A target that offers a β-strand as its binding site poses two chemical problems. The strand's backbone amides and carbonyls need hydrogen-bond partners, and the mixture of nonpolar and polar side chains around them needs a complementary surface. The target here is a malectin-like domain-containing protein from Brassicaceae, and the binder is a 67-residue minibinder. All structures and changes in binding below are computational predictions, not experimental observations.

Target sequence: MEWIPIKPDDQYCYYAHFAEIQDLQANETREFNVLWNGVQQSGPFIPRMRIIDTISSMSPQICSGGKCIFQLIRTNRSTLPPLLNALEVYTVVQFPTSETDESDVGAIKNIAATYALNRISWQGDPCVPQQFRWDGLNCNNTDMSMPPRITTLNLSSSGLTGTIAAAIQNLTQLETMQVLTF

Starting binder: MRIEEDGDIVTVEVTDPAGTVYRVRAKRERISDDAILLTEVEARIIRRSSGRSLYGYFPLFYLIFDN

Computed backbone of the complex, before any changes:
């Protein structure tokens, strides 16, 4: 199993689940090594009958060489090929040390109330984590030691008309906005 | 893990190793006679771990062998 990192220095965790589900004959053995990017992660492994065992990366790891490779290689003692019941793969995301600036949170929530916005994406923190920032917002979170700030507000897709909400002026780091639909 | 289906897109609730709970929409593909791949299309945090960890584990894909 192999994949290409989204960014060269992205870190990954894996969880591989194993269980022997076949009734083995007396002359059959299943034994294999688990390798991550060519490096053996554990000693030879023998799946247990109807018992789930999990082998994992324990800590985030970079995939050197431009791709991530998860391998199962049978030992010389093995008469059967390796098995795998499931593989889970996660990438590591870094959160800022703090949530969105409280003043910005207050302002954006007042804006949502003013326009009666009920967006599914507008749950949790507006900027954190960056992958889940609220739709229509951009944030400045390049300094991980500082609270993120809202820098872009685009609500044009919501069909809003009339006056611009006063609470928008409380977004003091706002660089661009588009609120009303013409 | 809870699963809801909409065509070839499934919705799964996932708890990561750090305790963060996601609602994941994933494309389900049968890639062989014995293997299903779930690839994340969209994920939203529905509950963070209480520890406010500096790092989380974003779900990328699940490979499931069903025979």
């Amino acid at each position: 199993m192999e994949w290409i990192p989204i960014k060269p220095d992205d870190q990954y965790c894996y969880y591989a689940h194993f269980a022997e589900i076949q009734d083995l004959q007396a002359n059959e053995t299943r034994e294999f090594n688990v390798l991550w990017n060519g490096v053996q992660q554990s000693g030879p492994f023998i799946p247990r009958m109807r018992i789930i065992d999990t082998i994992s990366s324990m800590s985030p790891q970079i995939c050197s060489g431009g791709k991530c490779i998860f391998q199962l290689i049978r030992t010389n003692r093995s008469t059967l090929p390796p098995l795998l019941n499931a593989l889970e793969v996660y990438t590591v995301v870094q959160f800022p040390t703090s949530e969105t600036d409280e003043s910005d949170v207050g302002a954006i929530k007042n804006i949502a109330a003013t326009y009666a916005l009920n967006r599914i994406s507008w749950q949790g923190d507006p900027c954190v984590p960056q992958q889940f920032r609220w739709d229509g917002l951009n944030c400045n979170n390049t300094d991980m030691s500082m609270p993120p700030r809202i820098t872009t507000l685009n609500l044009s897709s919501s069909g809003l008309t009339g006056t611009i909400a006063a609470a928008i002026q409380n977004l003091t780091q706002l660089e661009t906005m588009q609120v009303l639909t013409f | 893990m809870r699963i809801e289906e909409d065509g070839d897109i499934v919705t799964v609730e996932v708890t990561d190793p750090a305790g963060t709970v996601y609602r994941v929409r994933a494309k389900r593909e049968r890639i062989s006679d014995d293997a299903i791949l779930l690839t994340e299309v969209e994920a939203r945090i529905i509950r963070r771990s209480s520890g406010r960890s500096l790092y989380g584990y974003f779900p990328l894909f699940y490979l499931i062998f069903d025979n």

At the start, binder strand 5 and the loop before it pair with the target backbone between N85 and F95, while strands 3 and 4 reach target F132. Each trial mutates the template, meaning the best design so far. Mutations always refer to the binder.

## Trial 1: T20N/L54T

Against the target, the T20N/L54T variant is predicted to perform better than the starting design, and it becomes the template. In the loop, T54 keeps the backbone hydrogen bond to target F95 but gives up leucine's packing on target T97. On strand 3, N20 grazes target F95, where threonine had no stable contact, and binder I45 now meets the same ring. Better coverage of that ring may contribute.

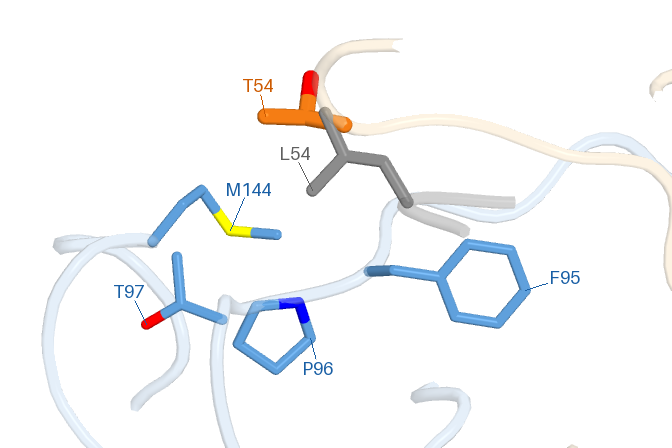
L54T near target F95, P96 and T97, with the old side chain gray, the new one orange and target residues blue. Dashes in these pictures mark polar contacts in a single prediction; the text counts only contacts that most of the models share.

## Trial 2: R44H/F58L

With R44H/F58L, the predicted affinity rises, and both mutations carry forward. On strand 4, H44 rests against target S121 and Q123, whereas arginine had no lasting partner. On strand 5, L58 keeps the backbone bond to target T91 and the packing on V93 and F132, trading side-chain contact with T91 for Q131. Either mutation could account for the gain.

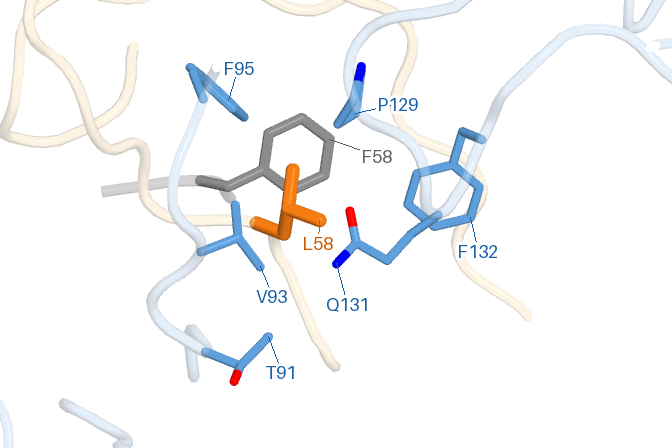
F58L beside target T91, V93, Q131 and F132.

## Trial 3: G56W/F65Y

Of the template and the G56W/F65Y variant, the better predicted binder is the template. Both positions lie on strand 5. Y65 reproduces phenylalanine's contacts with target L84 and N85. W56 keeps glycine's backbone bond and adds packing on target V93, F95 and P129, but the binder shifts and loses contacts from strands 3 and 4. The indole may be too large for the original arrangement.

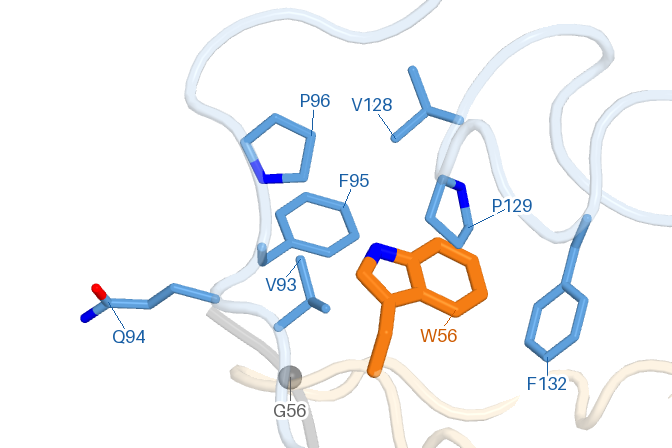
G56W among target V93, F95 and P129.

## Trial 4: R23Y/R48K

When R23Y/R48K is introduced, the modelled complex is about as tight as before, so the template stays. Y23 on strand 3 turns a glancing contact with target Q123 into packing. In the loop, K48 preserves arginine's charge and its contacts with target F95, P96 and E99, adding packing on T97 and a backbone bond to E99. The extra contacts bring no clear benefit.

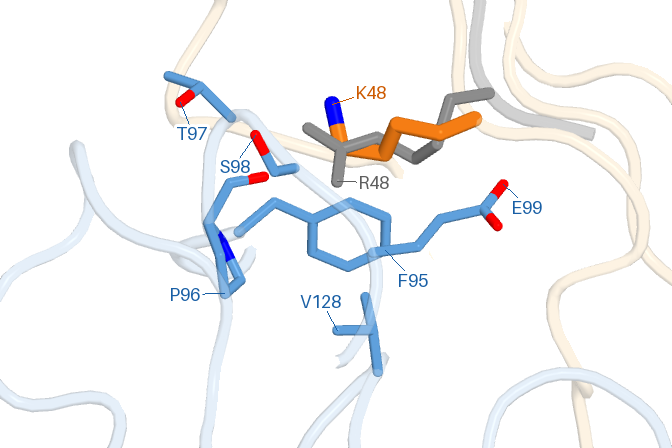
R48K beside the target loop from F95 to E99.

## Trial 5: R48M/L60N

With R48M/L60N introduced, the computed affinity rises, and this variant becomes the template. M48 leaves target F95 and P96 to lie against S98, E99 and V128. On strand 5, N60 gives up leucine's packing on target W3 and Y12, keeps the backbone bond to V89, and gains packing on Y90 and a hydrogen bond to T91. An amide plausibly suits that threonine's hydroxyl, though its effect is not separated from that of M48.

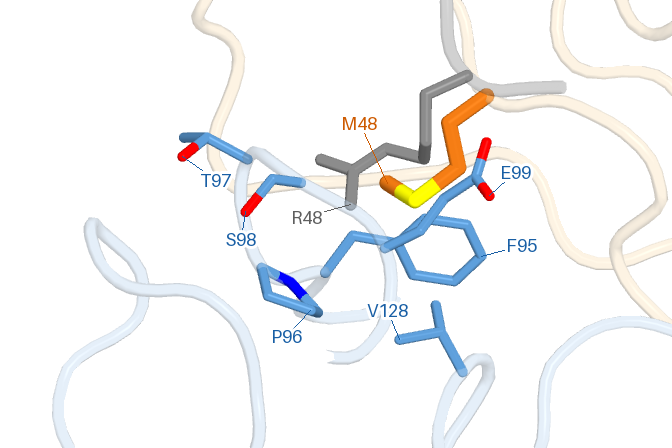
R48M with target F95, S98, E99 and V128.

## Trial 6: A26F/H44R

The A26F/H44R variant is predicted to perform on par with the template and is set aside. Position 26 on strand 3 makes no stable target contact with either side chain. R44 still lies against target S121 and Q123 and also reaches F132, replacing histidine's bond to the Q123 backbone with bonds to those of S121 and F132. The exchange appears roughly even.

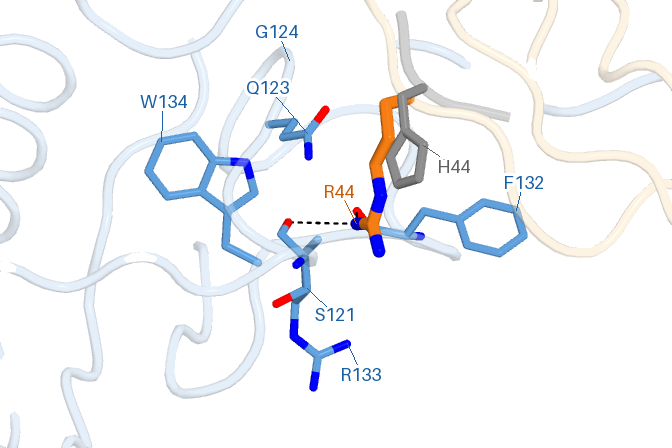
H44R near target S121, Q123 and F132.

## Trial 7: V14Q/M48R/T54L/G56A

With V14Q/M48R/T54L/G56A, the predicted affinity falls sharply, and the template is kept. R48 returns to target F95 and P96, abandoning methionine's contacts with S98, E99 and V128. Q14 on strand 2 only skims the target, L54 keeps its backbone bond, and A56 adds contact with target F95. Meanwhile binder Y22 loses that ring, and binder H44 loses its bond to target Q123. These losses may matter, but no single mutation can be blamed.

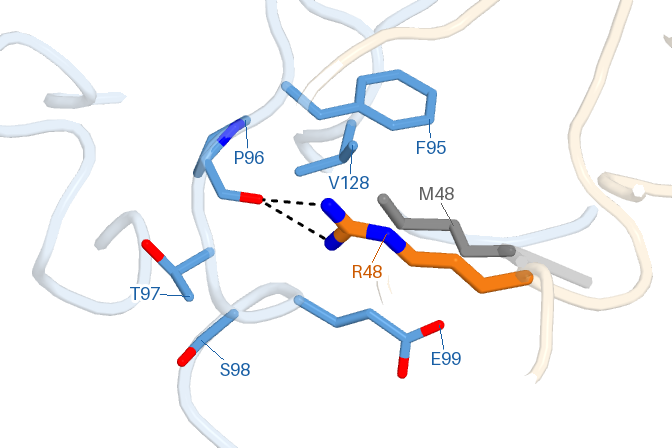
M48R alongside target F95, P96, E99 and V128.

## Trial 8: H44R/M48R

Between the template and the H44R/M48R variant, the template is by far the better predicted binder. R44 now only brushes target S121 and F132, without histidine's hold on Q123. R48 touches target F95 in place of S98, E99 and V128. Since H44R is tolerated alongside M48 in trial 6, the cost may come from loosening both patches together.

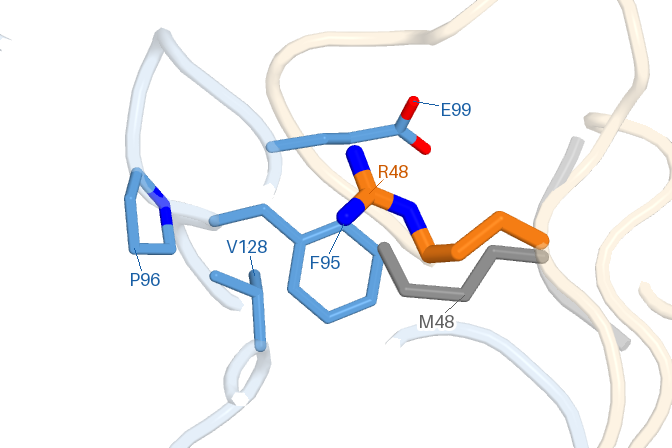
M48R near target F95, E99 and V128, with the old binder superimposed on the new pose.

## Trial 9: Y22W/A26F/M48R/T54L

When Y22W/A26F/M48R/T54L is introduced, the modelled complex is tighter, and all four mutations enter the template. On strand 3, W22 spans target V93 and F95, where tyrosine reached only F95. F26 stays off the interface, L54 keeps its backbone bond, and R48 again exchanges methionine's contacts for target F95. The broader indole is a plausible but unisolated source of the gain. Evidently M48R can belong to an improved design, depending on its companions.

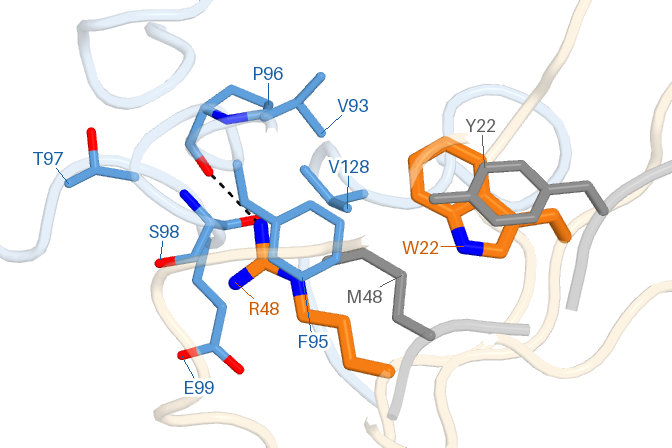
M48R and Y22W around target V93, F95, E99 and V128.

## Trial 10: N20W/P59V

With N20W/P59V introduced, the computed affinity holds about steady, and neither mutation is kept. W20 touches target F95 as asparagine does, and V59 on strand 5 takes over proline's contact with target Y90. Neither finds a new partner, and binder W22 and L58 slip off target V93 without evident cost.

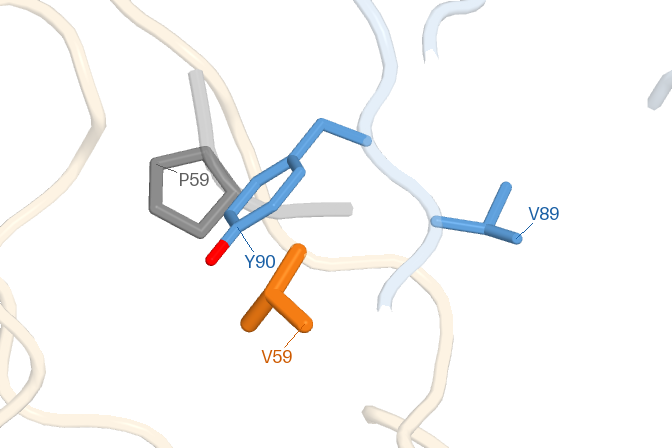
P59V next to target V89 and Y90.

## Trial 11: N20V/R48H

Against the target, N20V/R48H is expected to perform much like the template, which stays. V20 maintains the contact with target F95, while H48 leaves that ring and only grazes target V128 and P129. Arginine thus seems dispensable here. Binder W22 also moves from target V93 and F95 to F132, a caution against crediting its exact contacts.

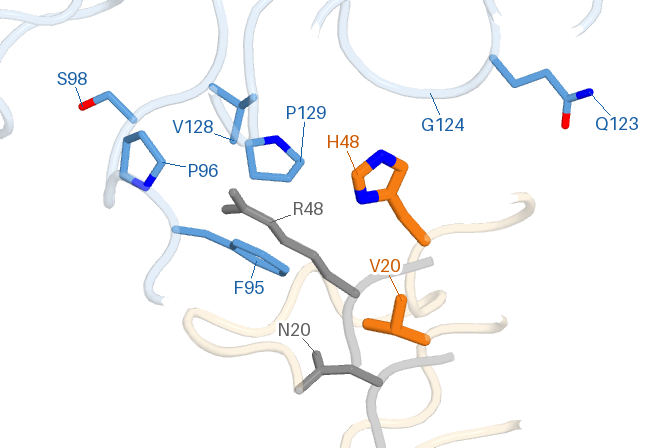
R48H and N20V near target F95, V128 and P129.

## Trial 12: Y55V/F61R

With Y55V/F61R, the predicted affinity stays about where it is, leaving the template unchanged. On strand 5, the shorter V55 reduces tyrosine's packing on target V92 and Q94 to light contact. R61 loses target L87 but retains M1, W3 and V89, including the backbone bond. Arginine's long aliphatic stem may stand in for the phenyl ring.

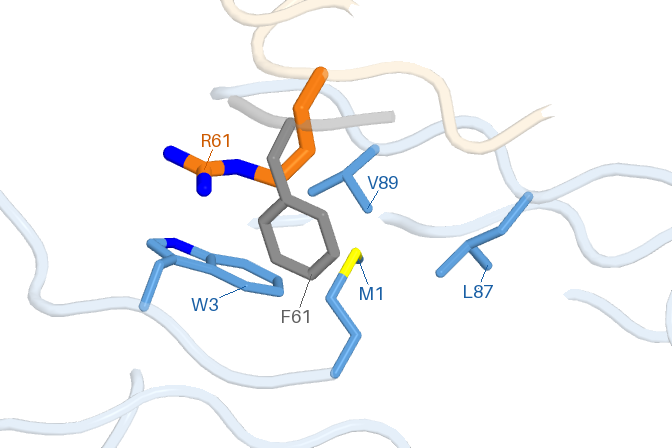
F61R among target M1, W3, L87 and V89.

## Trial 13: L54K/G56F

Of the template and the L54K/G56F variant, the prediction favors the template. K54 loses the backbone bond to target F95. F56 adds packing on that residue, while binder N20 loses it and binder W22 loses target V93. Crowding by a large ring at position 56 would agree with trial 3, although the missing hydrogen bond could also be responsible.

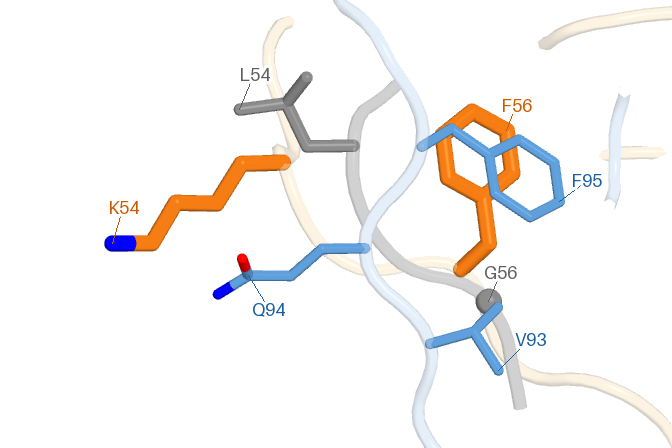
G56F and L54K beside target V93, Q94 and F95.

## Trial 14: V41I/G56A

When V41I/G56A is introduced, the modelled binding is essentially no different, and the template stands. Position 41 on strand 4 has no stable target contact before or after. A56 keeps the backbone bond to target V93 and sets its methyl against F95, as binder N20 and W22 lose that ring. The new packing may simply replace the old.

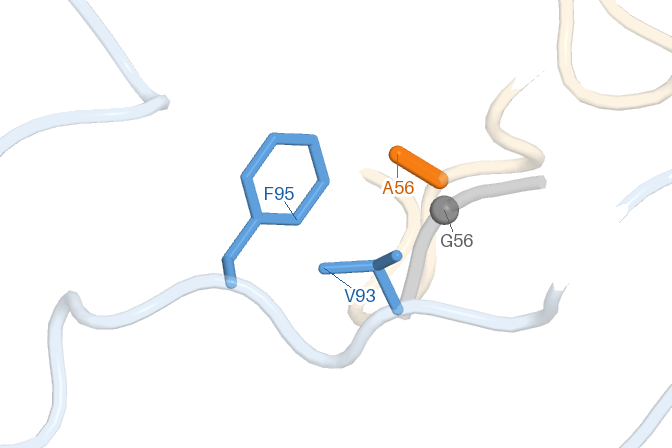
G56A with target V93 and F95.

## Trial 15: L54P/G56A

With L54P/G56A introduced, the computed affinity holds roughly level, and the pair is not adopted. A56 again meets target F95, and P54 preserves the backbone bond to it. Proline has no amide hydrogen, so position 54 presumably makes this bond through its carbonyl.

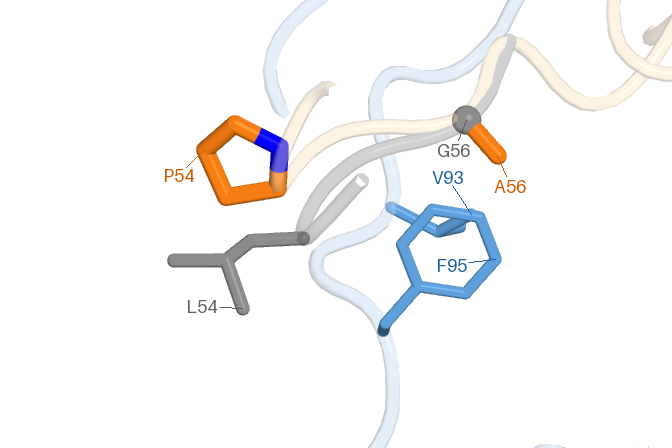
G56A and L54P near target V93 and F95, with the old binder overlaid on the new pose.

## Trial 16: I45R/N60T/F61D/F65D

The I45R/N60T/F61D/F65D variant is predicted to perform far worse than the template and is dropped. No reliable bound arrangement emerges, so its contacts are unknown. In the template, I45 on strand 4 covers target F95, N60 bonds to target T91, F61 covers target M1, W3, L87 and V89, and F65 meets target L84 and N85. Placing several charges against largely nonpolar surfaces probably carries a heavy desolvation cost, and aspartate lacks the long stem that arginine offers at position 61.

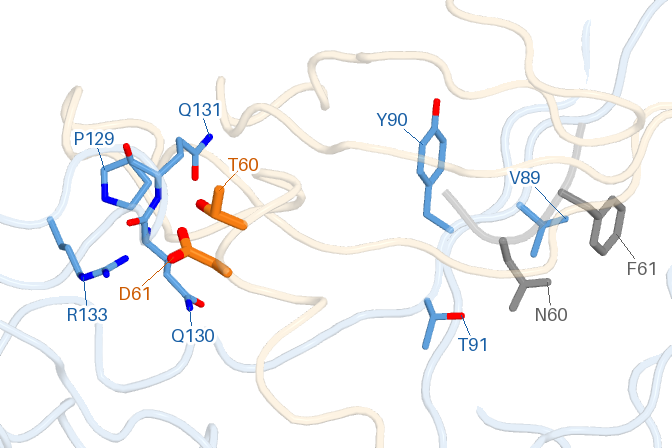
N60T and F61D near target V89, Y90 and T91, with the variant placed on the earlier design's pose.

## Trial 17: Y55E/I64V

With Y55E/I64V, the predicted affinity is about unchanged, and the template is retained. E55 still lies against target V92 and replaces tyrosine's packing on Q94 with a hydrogen bond, which may help accommodate its charge. On strand 5, V64 only skims target N85 and A86, as isoleucine does.

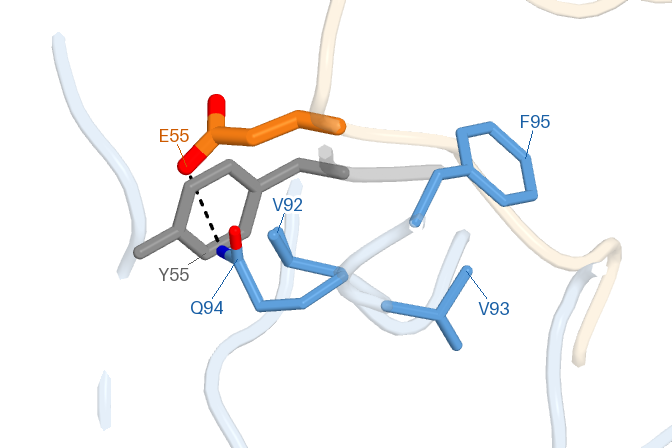
Y55E beside target V92 and Q94.

## The resulting design

The best design overall is the trial 9 variant, which has a confidently modelled interface and is predicted to bind far better than the start. It carries T20N/Y22W/A26F/R44H/F58L/L60N, with R48 and L54 back at their starting identities.

Final binder: MRIEEDGDIVTVEVTDPAGNVWRVRFKRERISDDAILLTEVEAHIIRRSSGRSLYGYLPNFYLIFDN

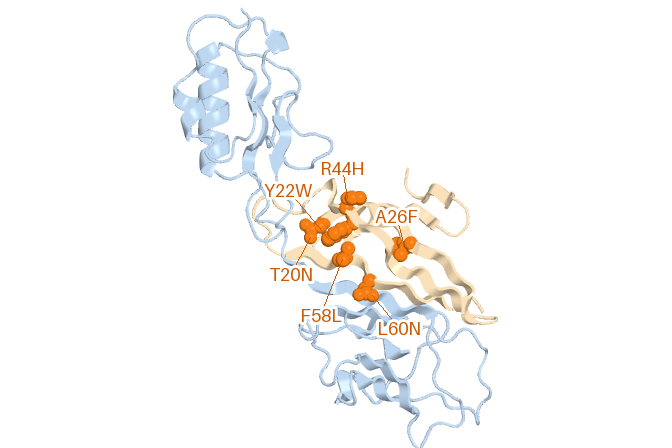
The whole final complex, with the target pale blue, the binder pale orange and side chains that differ from the start as orange spheres.

## What this target wants from a binder

The predictions favor an extended backbone pairing, from binder position 54 through 56, 58, 60, 61 and 63 to 65, with the target stretch from F95 back to N85. Along it, they favor glycine or alanine at 56, and the improved designs carry leucine at 58 and an asparagine at 60 that bonds to target T91. Position 61 appears to need nonpolar length against target M1, W3 and V89. Aromatic rings at 57 and 65 cover target Y90 and L84 respectively, though neither is tested alone.

Beyond the strand, the favored design surrounds target F95 with binder N20, W22, I45 and R48. Positions 20, 55, 59 and 64 accept substitutions, while the preferences at 44 and 48 depend on context. The predictions argue against bulky rings at 56, losing the backbone bond at 54, and charging the nonpolar positions 45, 61 and 65 together, although each warning rests on combined mutations.